# Changing side chains on a minibinder for a polysaccharide deacetylase

A tryptophan stood out on the target, a polysaccharide deacetylase family protein from Streptomycetaceae. Its broad aromatic ring projected from a helix at a site otherwise built largely of loops rich in glycine, proline and aspartate. The starting design, a 71-residue minibinder, faced this site with its first two helices.

Target sequence: MVTAAESRPVYELDAGRKVVAITVDDGPDPRYTPAVLALLDQYGIRACFFLIGENANAHPDLVREVAAHGHHIANHSWSHPDLSGLSAAKVRDELGRTSELLGRLTGRAPTWFRAPGGGWSPTVLKVGAELGMRPMAWSVDPQDWATPGTDVITKRLEKELRPGAIVLTHDGGGDRSQTVAALKAFLPMLIDSGYRFTAPPG

Starting design: MSEEERKRRYQRQLRKLIALIRRRFPDDSPEGARMQRKLLSRLYRAGGDYDLKLQIVRKFEKEVQKSPAHR

Structure prediction before any mutation:
Amino acid sequence: MVTAAESRPVYELDAGRKVVAITVDDGPDPRYTPAVLALLDQYGIRACFFLIGENANAHPDLVREVAAHGHHIANHSWSHPDLSGLSAAKVRDELGRTSELLGRLTGRAPTWFRAPGGGWSPTVLKVGAELGMRPMAWSVDPQDWATPGTDVITKRLEKELRPGAIVLTHDGGGDRSQTVAALKAFLPMLIDSGYRFTAPPG
Amino acid sequence: MSEEERKRRYQRQLRKLIALIRRRFPDDSPEGARMQRKLLSRLYRAGGDYDLKLQIVRKFEKEVQKSPAHR
Repeated sequence: MVTAAESRPVYELDAGRKVVAITVDDGPDPRYTPAVLALLDQYGIRACFFLIGENANAHPDLVREVAAHGHHIANHSWSHPDLSGLSAAKVRDELGRTSELLGRLTGRAPTWFRAPGGGWSPTVLKVGAELGMRPMAWSVDPQDWATPGTDVITKRLEKELRPGAIVLTHDGGGDRSQTVAALKAFLPMLIDSGYRFTAPPG
Repeated sequence: MSEEERKRRYQRQLRKLIALIRRRFPDDSPEGARMQRKLLSRLYRAGGDYDLKLQIVRKFEKEVQKSPAHR
């Protein structure tokens, strides 16, 4: 059972060690997810993928591939709406359908979810907890979804990075060629700086 | 106009809009975060329709320009 303390959004890992969580939203997307997986494999990094139910339903083999690479599979709603304005019934449908599909595809129900755009509300948090999931936010946001340029994304990641960071990136929901290119620079820099990569808590 | 040209127009205008939001609101401001979340939701619903995405960006730019600037 998810407790009341576990139902508050997690913005960062425990500070005090040089650790970081890499998180990837909006996939799977056949144009970008394979490239992100290849980069993560190249550096031996496990990440957390917050998958959209519609995309998972359209690309079940990619969902299985993400899981087969040892990454955490997490819930990013069915259709990526702003959950914070929806009724409990609609939030439950968005999250519940997605968890059911991901559990069927991977053999394990997700234990983490992320509200699209960080649209948290008491209703969203309550429904997520009732479905057995903890809410994950982020502490580093390069805004890669806005396609500001690869160098801009990389510089934002470098400037905001700190021990315990939960880093937000995207492999779906639009043109993510800049995200892939930025990760090519960022991931080895993290390793060279002595960061360890970790799953989110729980 | 080709789909690639429509996509490039949209991306260019989106970059300008995000830069405007960041200039008027600090990165960690609640107002800036709400504006970007609202924009993201609207853009996601438009899917691959770049003409609609461009209309969304232009309309949202007007909304941002009417908001008071932070110091």

All structures and binding outcomes described here were predicted by computer, and none was measured. Each mutant was made from the best design so far, called the parent sequence, and compared with it.

In the starting model, the binder's helix 1 lay along target residues Trp145 to Pro148 and reached Asp175. Helix 2 met the target's Gln143 and Trp145 and the loops bearing Ile52, His80, Asp82, Gly117 and Gly173.

## Phenylalanine in place of Arg22, arginine in place of Leu43

With phenylalanine in place of Arg22 and arginine in place of Leu43, the binder was predicted to fall far short of the parent sequence. Arg22, in helix 1, had hydrogen-bonded to target Gln143 despite lying near the positive charge of target Arg156. Leu43, in helix 2, had grazed target Trp145. The mutant could not be placed reliably, and neither change could be blamed individually.

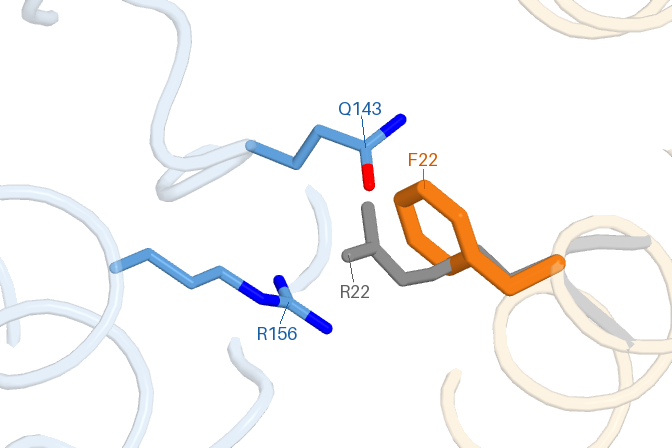
Phenylalanine (orange) in place of Arg22 (gray), overlaid on the parent's pose, with target Gln143 and Arg156 in blue. Only one of the repeated predictions is pictured each time, with dashes for its possible hydrogen bonds; only those that persist from model to model count as bonds in the text.

## Threonine in place of Gln11

According to the prediction, the mutant with threonine in place of Gln11 bound worse than the parent sequence. Gln11 had reached from helix 1 to hydrogen-bond with target Asp175. The shorter threonine may have failed to span that distance, although no dependable model of the complex emerged to show it.

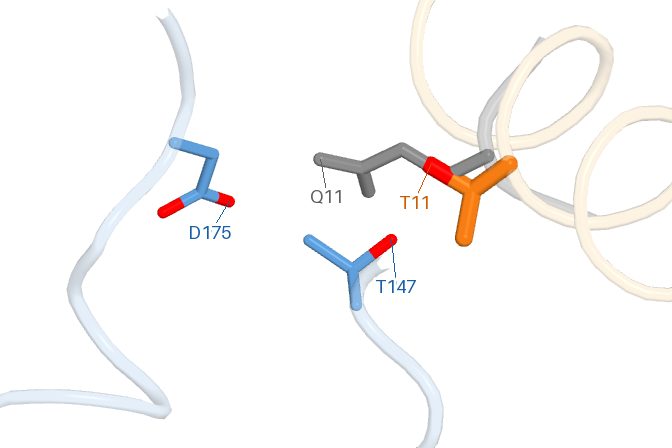
Threonine in place of Gln11, with target Thr147 and Asp175.

## Lysine in place of Tyr44

Lysine in place of Tyr44 greatly diminished predicted binding. The tyrosine, in helix 2, had rested against target Ile52, His80 and Gly173. The mutant's position on the target was uncertain, but a flexible, charged chain was presumably a poor substitute for a flat ring on this surface.

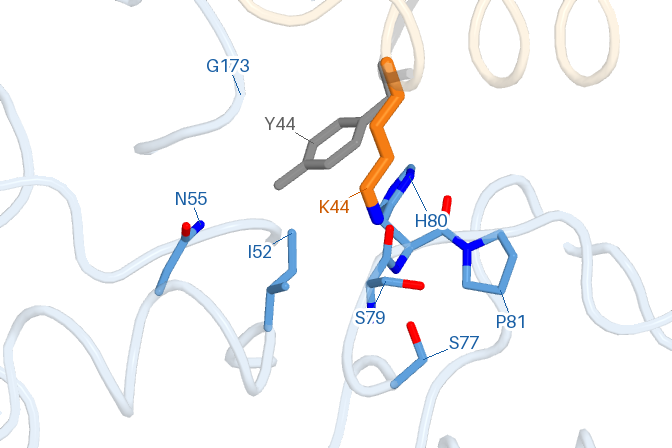
Lysine in place of Tyr44, overlaid on the parent's pose, with target residues including Ile52, His80 and Gly173.

## Asparagine in place of Leu40, leucine in place of Tyr44

Asparagine in place of Leu40 and leucine in place of Tyr44 were assessed together, and the modelled binder performed far below the parent sequence. Leu40 had lain against target His80 and Trp145, one helical turn from the binder's Tyr44. Both changes reduced the bulk of this face of helix 2, which may explain why no convincing bound arrangement was found. Their separate effects remained unknown.

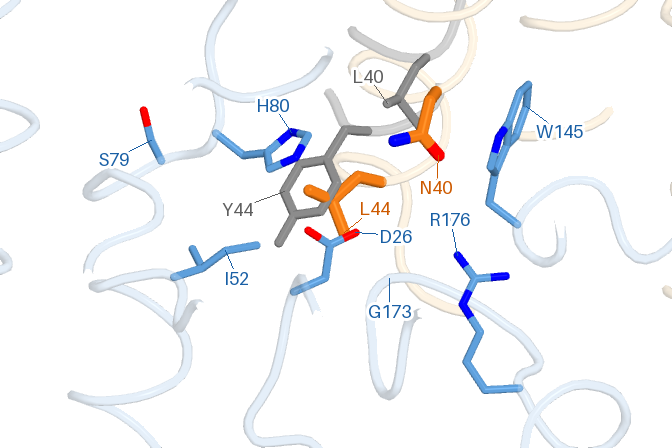
Asparagine in place of Leu40 and leucine in place of Tyr44, with target residues including Ile52, His80, Trp145 and Gly173.

## Histidine in place of Gln36

The mutant with histidine in place of Gln36 was predicted to bind less well than the parent sequence. Gln36, in helix 2, had formed a hydrogen bond with target Gln143, whereas histidine only brushed that residue. Histidine can also donate and accept hydrogen bonds, but its rigid ring probably held the polar atoms in a less useful position. The starting design remained the parent sequence.

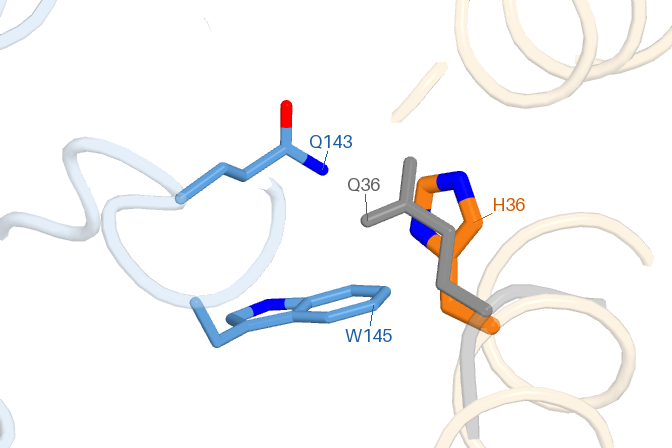
Histidine in place of Gln36, with target Gln143 and Trp145.

## Aspartate in place of Gly48

Aspartate in place of Gly48 greatly enhanced predicted binding. The glycine, in the loop after helix 2, had made no lasting contact with the target. Aspartate formed a salt bridge with target Arg31, while the binder's Ile18 lost its contact with target Ala146. The gain probably came from pairing opposite charges at a position that had previously offered no side chain. This mutant became the parent sequence.

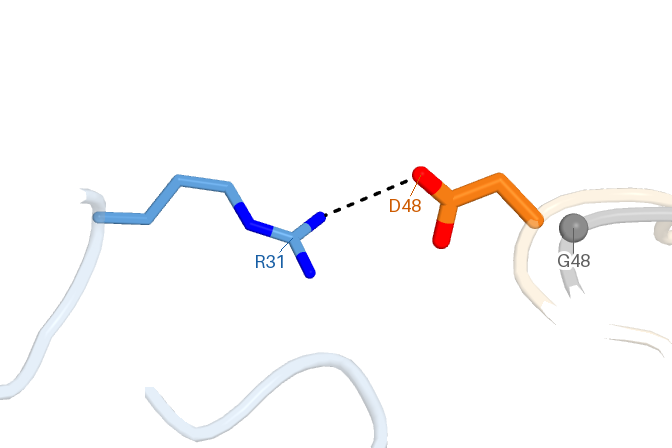
Aspartate in place of Gly48, with target Arg31.

## Phenylalanine in place of Ser41

With phenylalanine in place of Ser41, the binder was predicted to outperform the parent sequence. The small serine in helix 2 had scarcely reached target His80, Pro81 and Asp82. Phenylalanine settled against these residues and target Pro116 as well.

Histidine and proline rings make good partners for an aromatic side chain, and the new packing apparently outweighed some losses nearby. The binder's Arg37 stopped packing against target Asp82 and Gly119, and its Leu40 parted from target His80. The change was carried forward alongside Asp48.

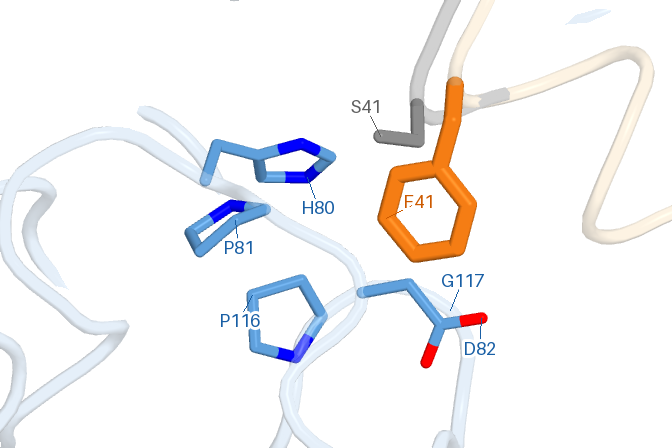
Phenylalanine in place of Ser41, with target His80, Pro81, Asp82, Pro116 and Gly117.

## Isoleucine in place of Leu43

In the prediction, the mutant with isoleucine in place of Leu43 bound much as the parent sequence did. Leucine had only skimmed target Trp145, and its isomer made fuller contact with the ring. Closer contact from a similarly hydrophobic side chain brought no evident advantage, and Leu43 stayed.

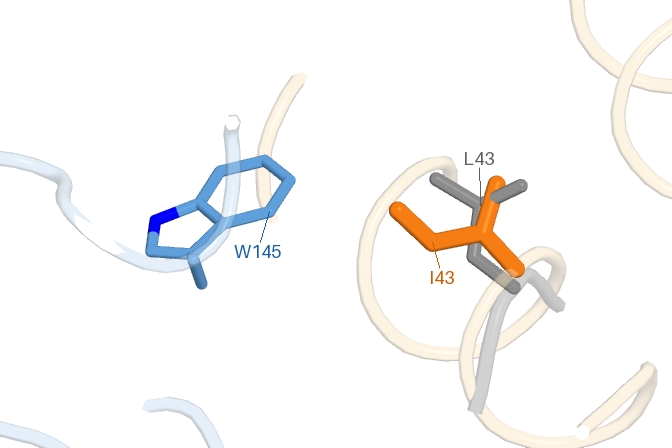
Isoleucine in place of Leu43, with target Trp145.

## Methionine in place of Tyr44

Methionine in place of Tyr44 sharply reduced computed binding. Methionine kept the contacts with target His80 and Gly173 but lost the one with Ile52. Together with the lysine mutant, this suggested that the position needed the breadth and shape of tyrosine, which a slender chain could not supply even when hydrophobic.

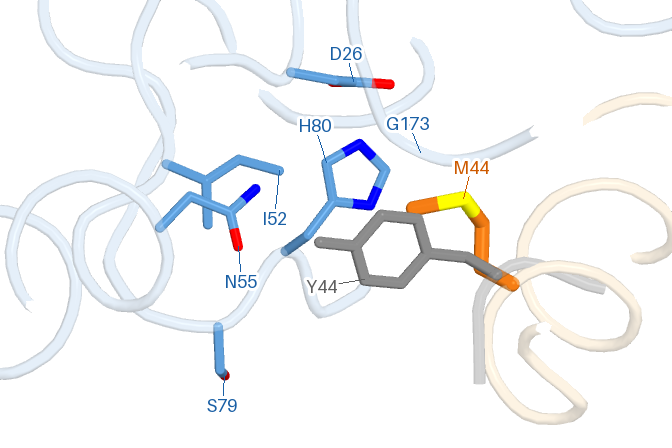
Methionine in place of Tyr44, with target residues including Ile52, His80 and Gly173.

## Phenylalanine in place of Ala33

When phenylalanine in place of Ala33 was assessed, the modelled binder performed about like the parent sequence. Ala33, in helix 2, had had no consistent partner on the target, and even phenylalanine made only glancing contact with target Gly117. The binder's Arg37 gained a hydrogen bond to the backbone of that glycine. The added ring seemed to find too little surface to cover, and it was not kept.

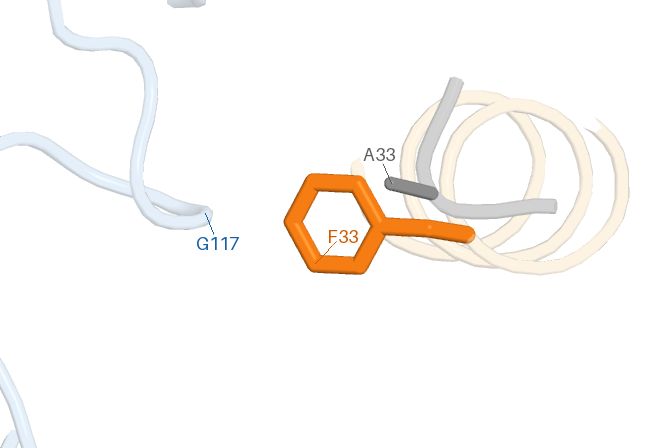
Phenylalanine in place of Ala33, with target Gly117.

## Threonine in place of Gln11, alanine in place of Leu14

The mutant with threonine in place of Gln11 and alanine in place of Leu14 was predicted to bind better than the parent sequence. Gln11 had touched target Thr147 and hydrogen-bonded to Asp175, whereas threonine rested on target Pro148. Leu14 had pressed against target Ala146, while alanine only lightly met the target's Ala146, Thr147 and Pro148.

Contacts shifted all along helix 1. The binder's Tyr10 gained a hydrogen bond to the backbone of target Ala146, and its Arg15 left target Pro148 to form a salt bridge with Asp151 and lie against Val152. Packing was lost between binder Lys7 and target Asp175, and between binder Ile18 and target Trp145.

The smaller side chains may have let the helix seat itself differently. Threonine alone had been unfavorable, but in an earlier parent sequence, and alanine was never tested alone, so the credit belonged to the pair. Both changes were carried forward.

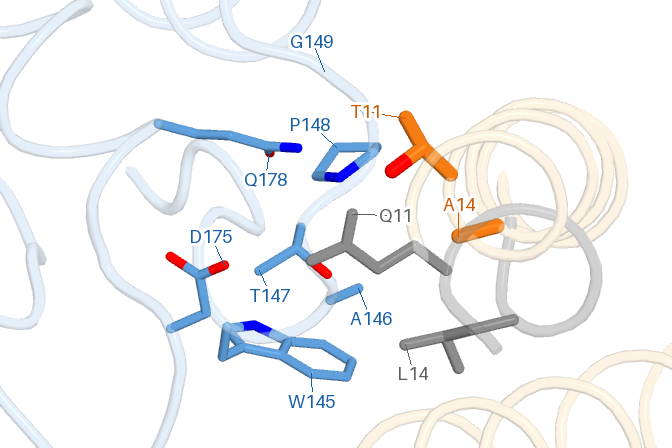
Threonine in place of Gln11 and alanine in place of Leu14, with target residues including Ala146, Thr147, Pro148 and Asp175.

## Tryptophan in place of Tyr10, tyrosine in place of Arg22

Tryptophan in place of Tyr10, combined with tyrosine in place of Arg22, diminished predicted binding. At position 10, the packing and backbone hydrogen bond with target Ala146 gave way to a hydrogen bond with target Thr147. At position 22, tyrosine removed the positive charge beside target Arg156, and both packed against and hydrogen-bonded to target Gln143 and Arg156. Since that exchange looked favorable, the cost may have arisen at position 10, but the double mutant could not establish this.

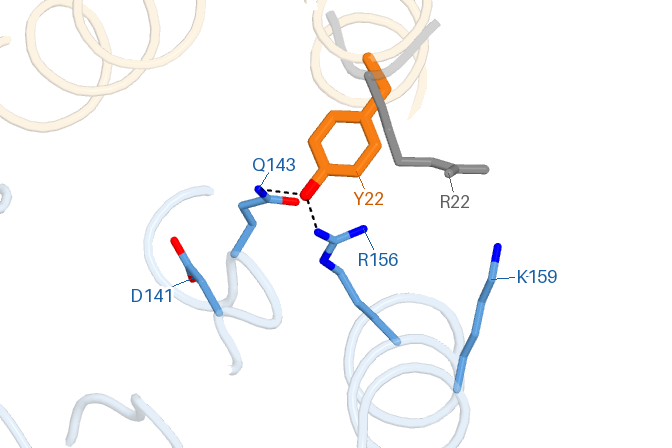
Tyrosine in place of Arg22, with target Asp141, Gln143, Arg156 and Lys159.

## Leucine in place of Ile18

With leucine in place of Ile18, the binder was predicted to roughly match the parent sequence. Leucine kept this helix 1 position against target Gln143 and Ala146 and also reached target Pro148, whose backbone accepted a new hydrogen bond from the binder's Arg15. Despite the extra contacts, the two isomers appeared interchangeable, and Ile18 was retained.

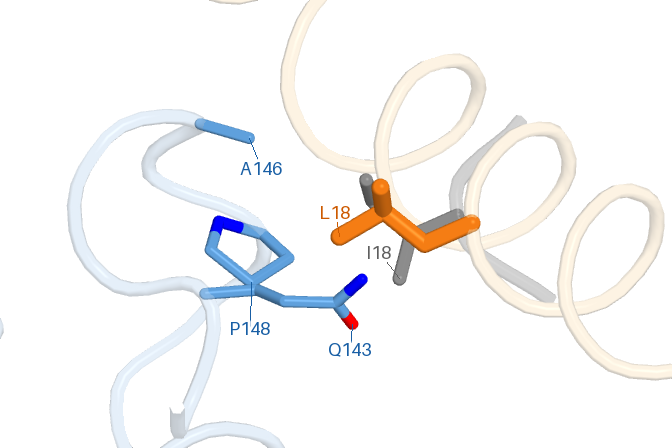
Leucine in place of Ile18, with target Gln143, Ala146 and Pro148.

## Histidine in place of Tyr10, leucine in place of Ile18

According to the prediction, the mutant with histidine in place of Tyr10 and leucine in place of Ile18 bound about as well as the parent sequence. Histidine lost tyrosine's packing against target Ala146 but kept the hydrogen bond to its backbone and added one to target Thr147. Leucine again reached target Pro148, and the binder's Thr11 gained a hydrogen bond to target Gln178. A smaller polar ring thus seemed adequate at position 10, perhaps because the backbone bond survived. Neither change was adopted.

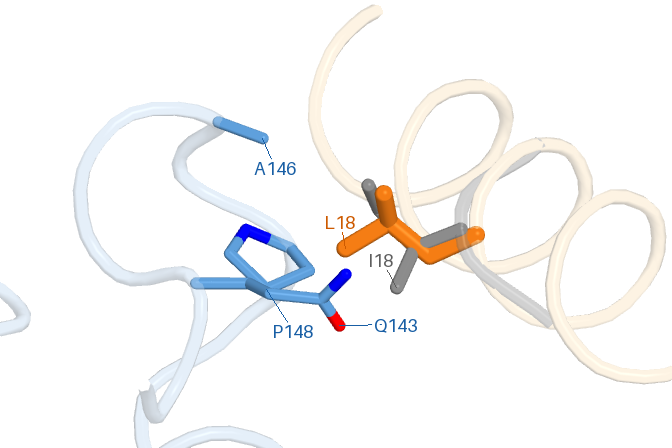
Leucine in place of Ile18 in the double mutant, with target Gln143, Ala146 and Pro148.

## Threonine in place of Tyr10

Threonine in place of Tyr10 severely weakened predicted binding. The tyrosine had lain against target Ala146 and bonded to its backbone, whereas the mutant yielded no trustworthy complex. Threonine also carries a hydroxyl group, but probably held it too close to the helix to reach the same partner.

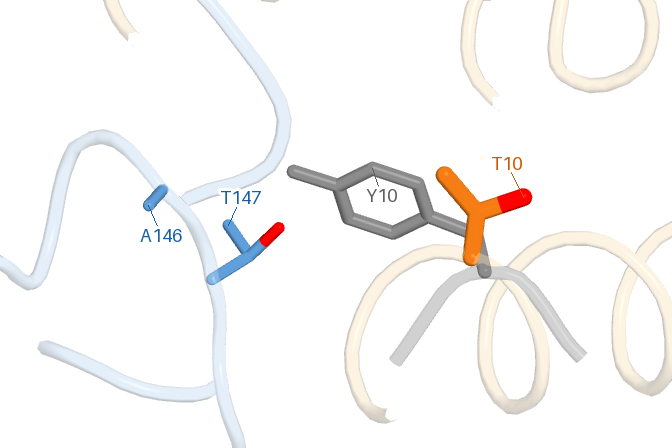
Threonine in place of Tyr10, overlaid on the parent's pose, with target Ala146 and Thr147.

## Leucine in place of Ile18, glutamine in place of Leu40

Leucine in place of Ile18 was assessed with glutamine in place of Leu40, and the modelled binder performed on a par with the parent sequence. Leu18 added its familiar contact with target Pro148. Gln40 stayed against target Trp145 but lacked the contact Leu40 had made with target Gly117. Glutamine's methylene groups may have stood in for leucine against the ring. The parent sequence was unchanged.

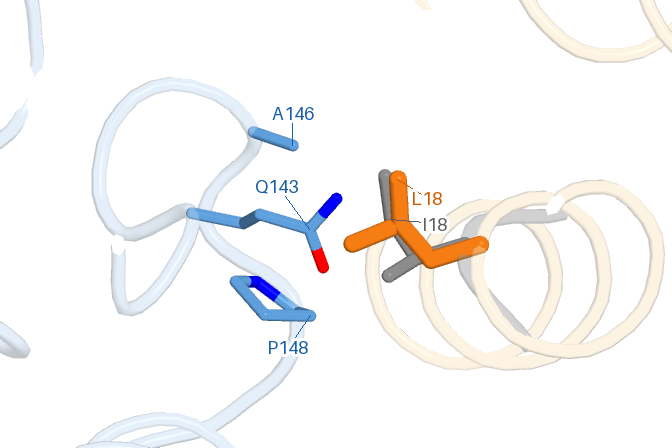
Leucine in place of Ile18 in this mutant, with target Gln143, Ala146 and Pro148.

## Glutamate in place of Ile18

The mutant with glutamate in place of Ile18 was predicted to bind far worse than the parent sequence. Glutamate gave up isoleucine's packing against target Gln143 and Ala146 and instead lay against target Arg156, forming a salt bridge. The charge pair apparently could not repay the lost packing and the cost of drawing a carboxylate partly out of water.

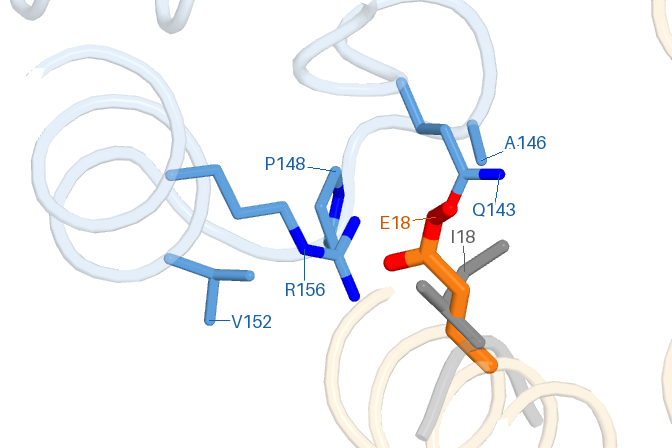
Glutamate in place of Ile18, with target Gln143, Ala146, Pro148, Val152 and Arg156.

## The final design and what the predictions favored

The best design carried threonine in place of Gln11, alanine in place of Leu14, phenylalanine in place of Ser41 and aspartate in place of Gly48. It was predicted to bind far better than the starting design, and its interface was modelled with confidence.

Final design: MSEEERKRRYTRQARKLIALIRRRFPDDSPEGARMQRKLLFRLYRAGDDYDLKLQIVRKFEKEVQKSPAHR

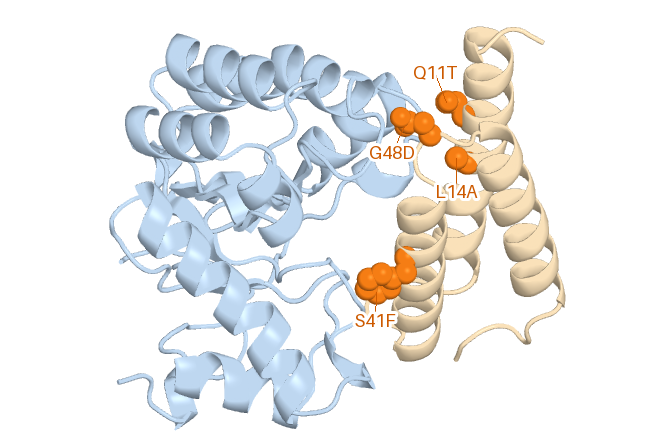
The whole final complex, with the target pale blue, the binder pale orange and the side chains that differ from the start as orange spheres.

On the binder's helix 2, the predictions favored aromatic rings beside target His80: phenylalanine at 41, reaching the target's prolines, and tyrosine at 44, reaching its Ile52. Binder Gln36, Leu39, Leu40 and Leu43 gathered around target Trp145, with isoleucine tolerated at 43 and, alongside Leu18, glutamine at 40. Position 36 did better with glutamine, hydrogen-bonded to target Gln143, than with histidine.

On helix 1, they favored a ring at 10 able to hydrogen-bond to the backbone of target Ala146, threonine and alanine together at 11 and 14, and a branched hydrophobic residue at 18. Salt bridges joined binder Lys7, Arg15, Arg37 and Asp48 to target Asp175, Asp151, Asp82 and Arg31, respectively, though only the last was tested by a change of its own.

The changes to avoid were a flexible chain in place of Tyr44, a short side chain in place of Tyr10 and an acid in place of Ile18. A new charge improved predicted binding where it gave an idle position a partner, but not where it displaced existing packing.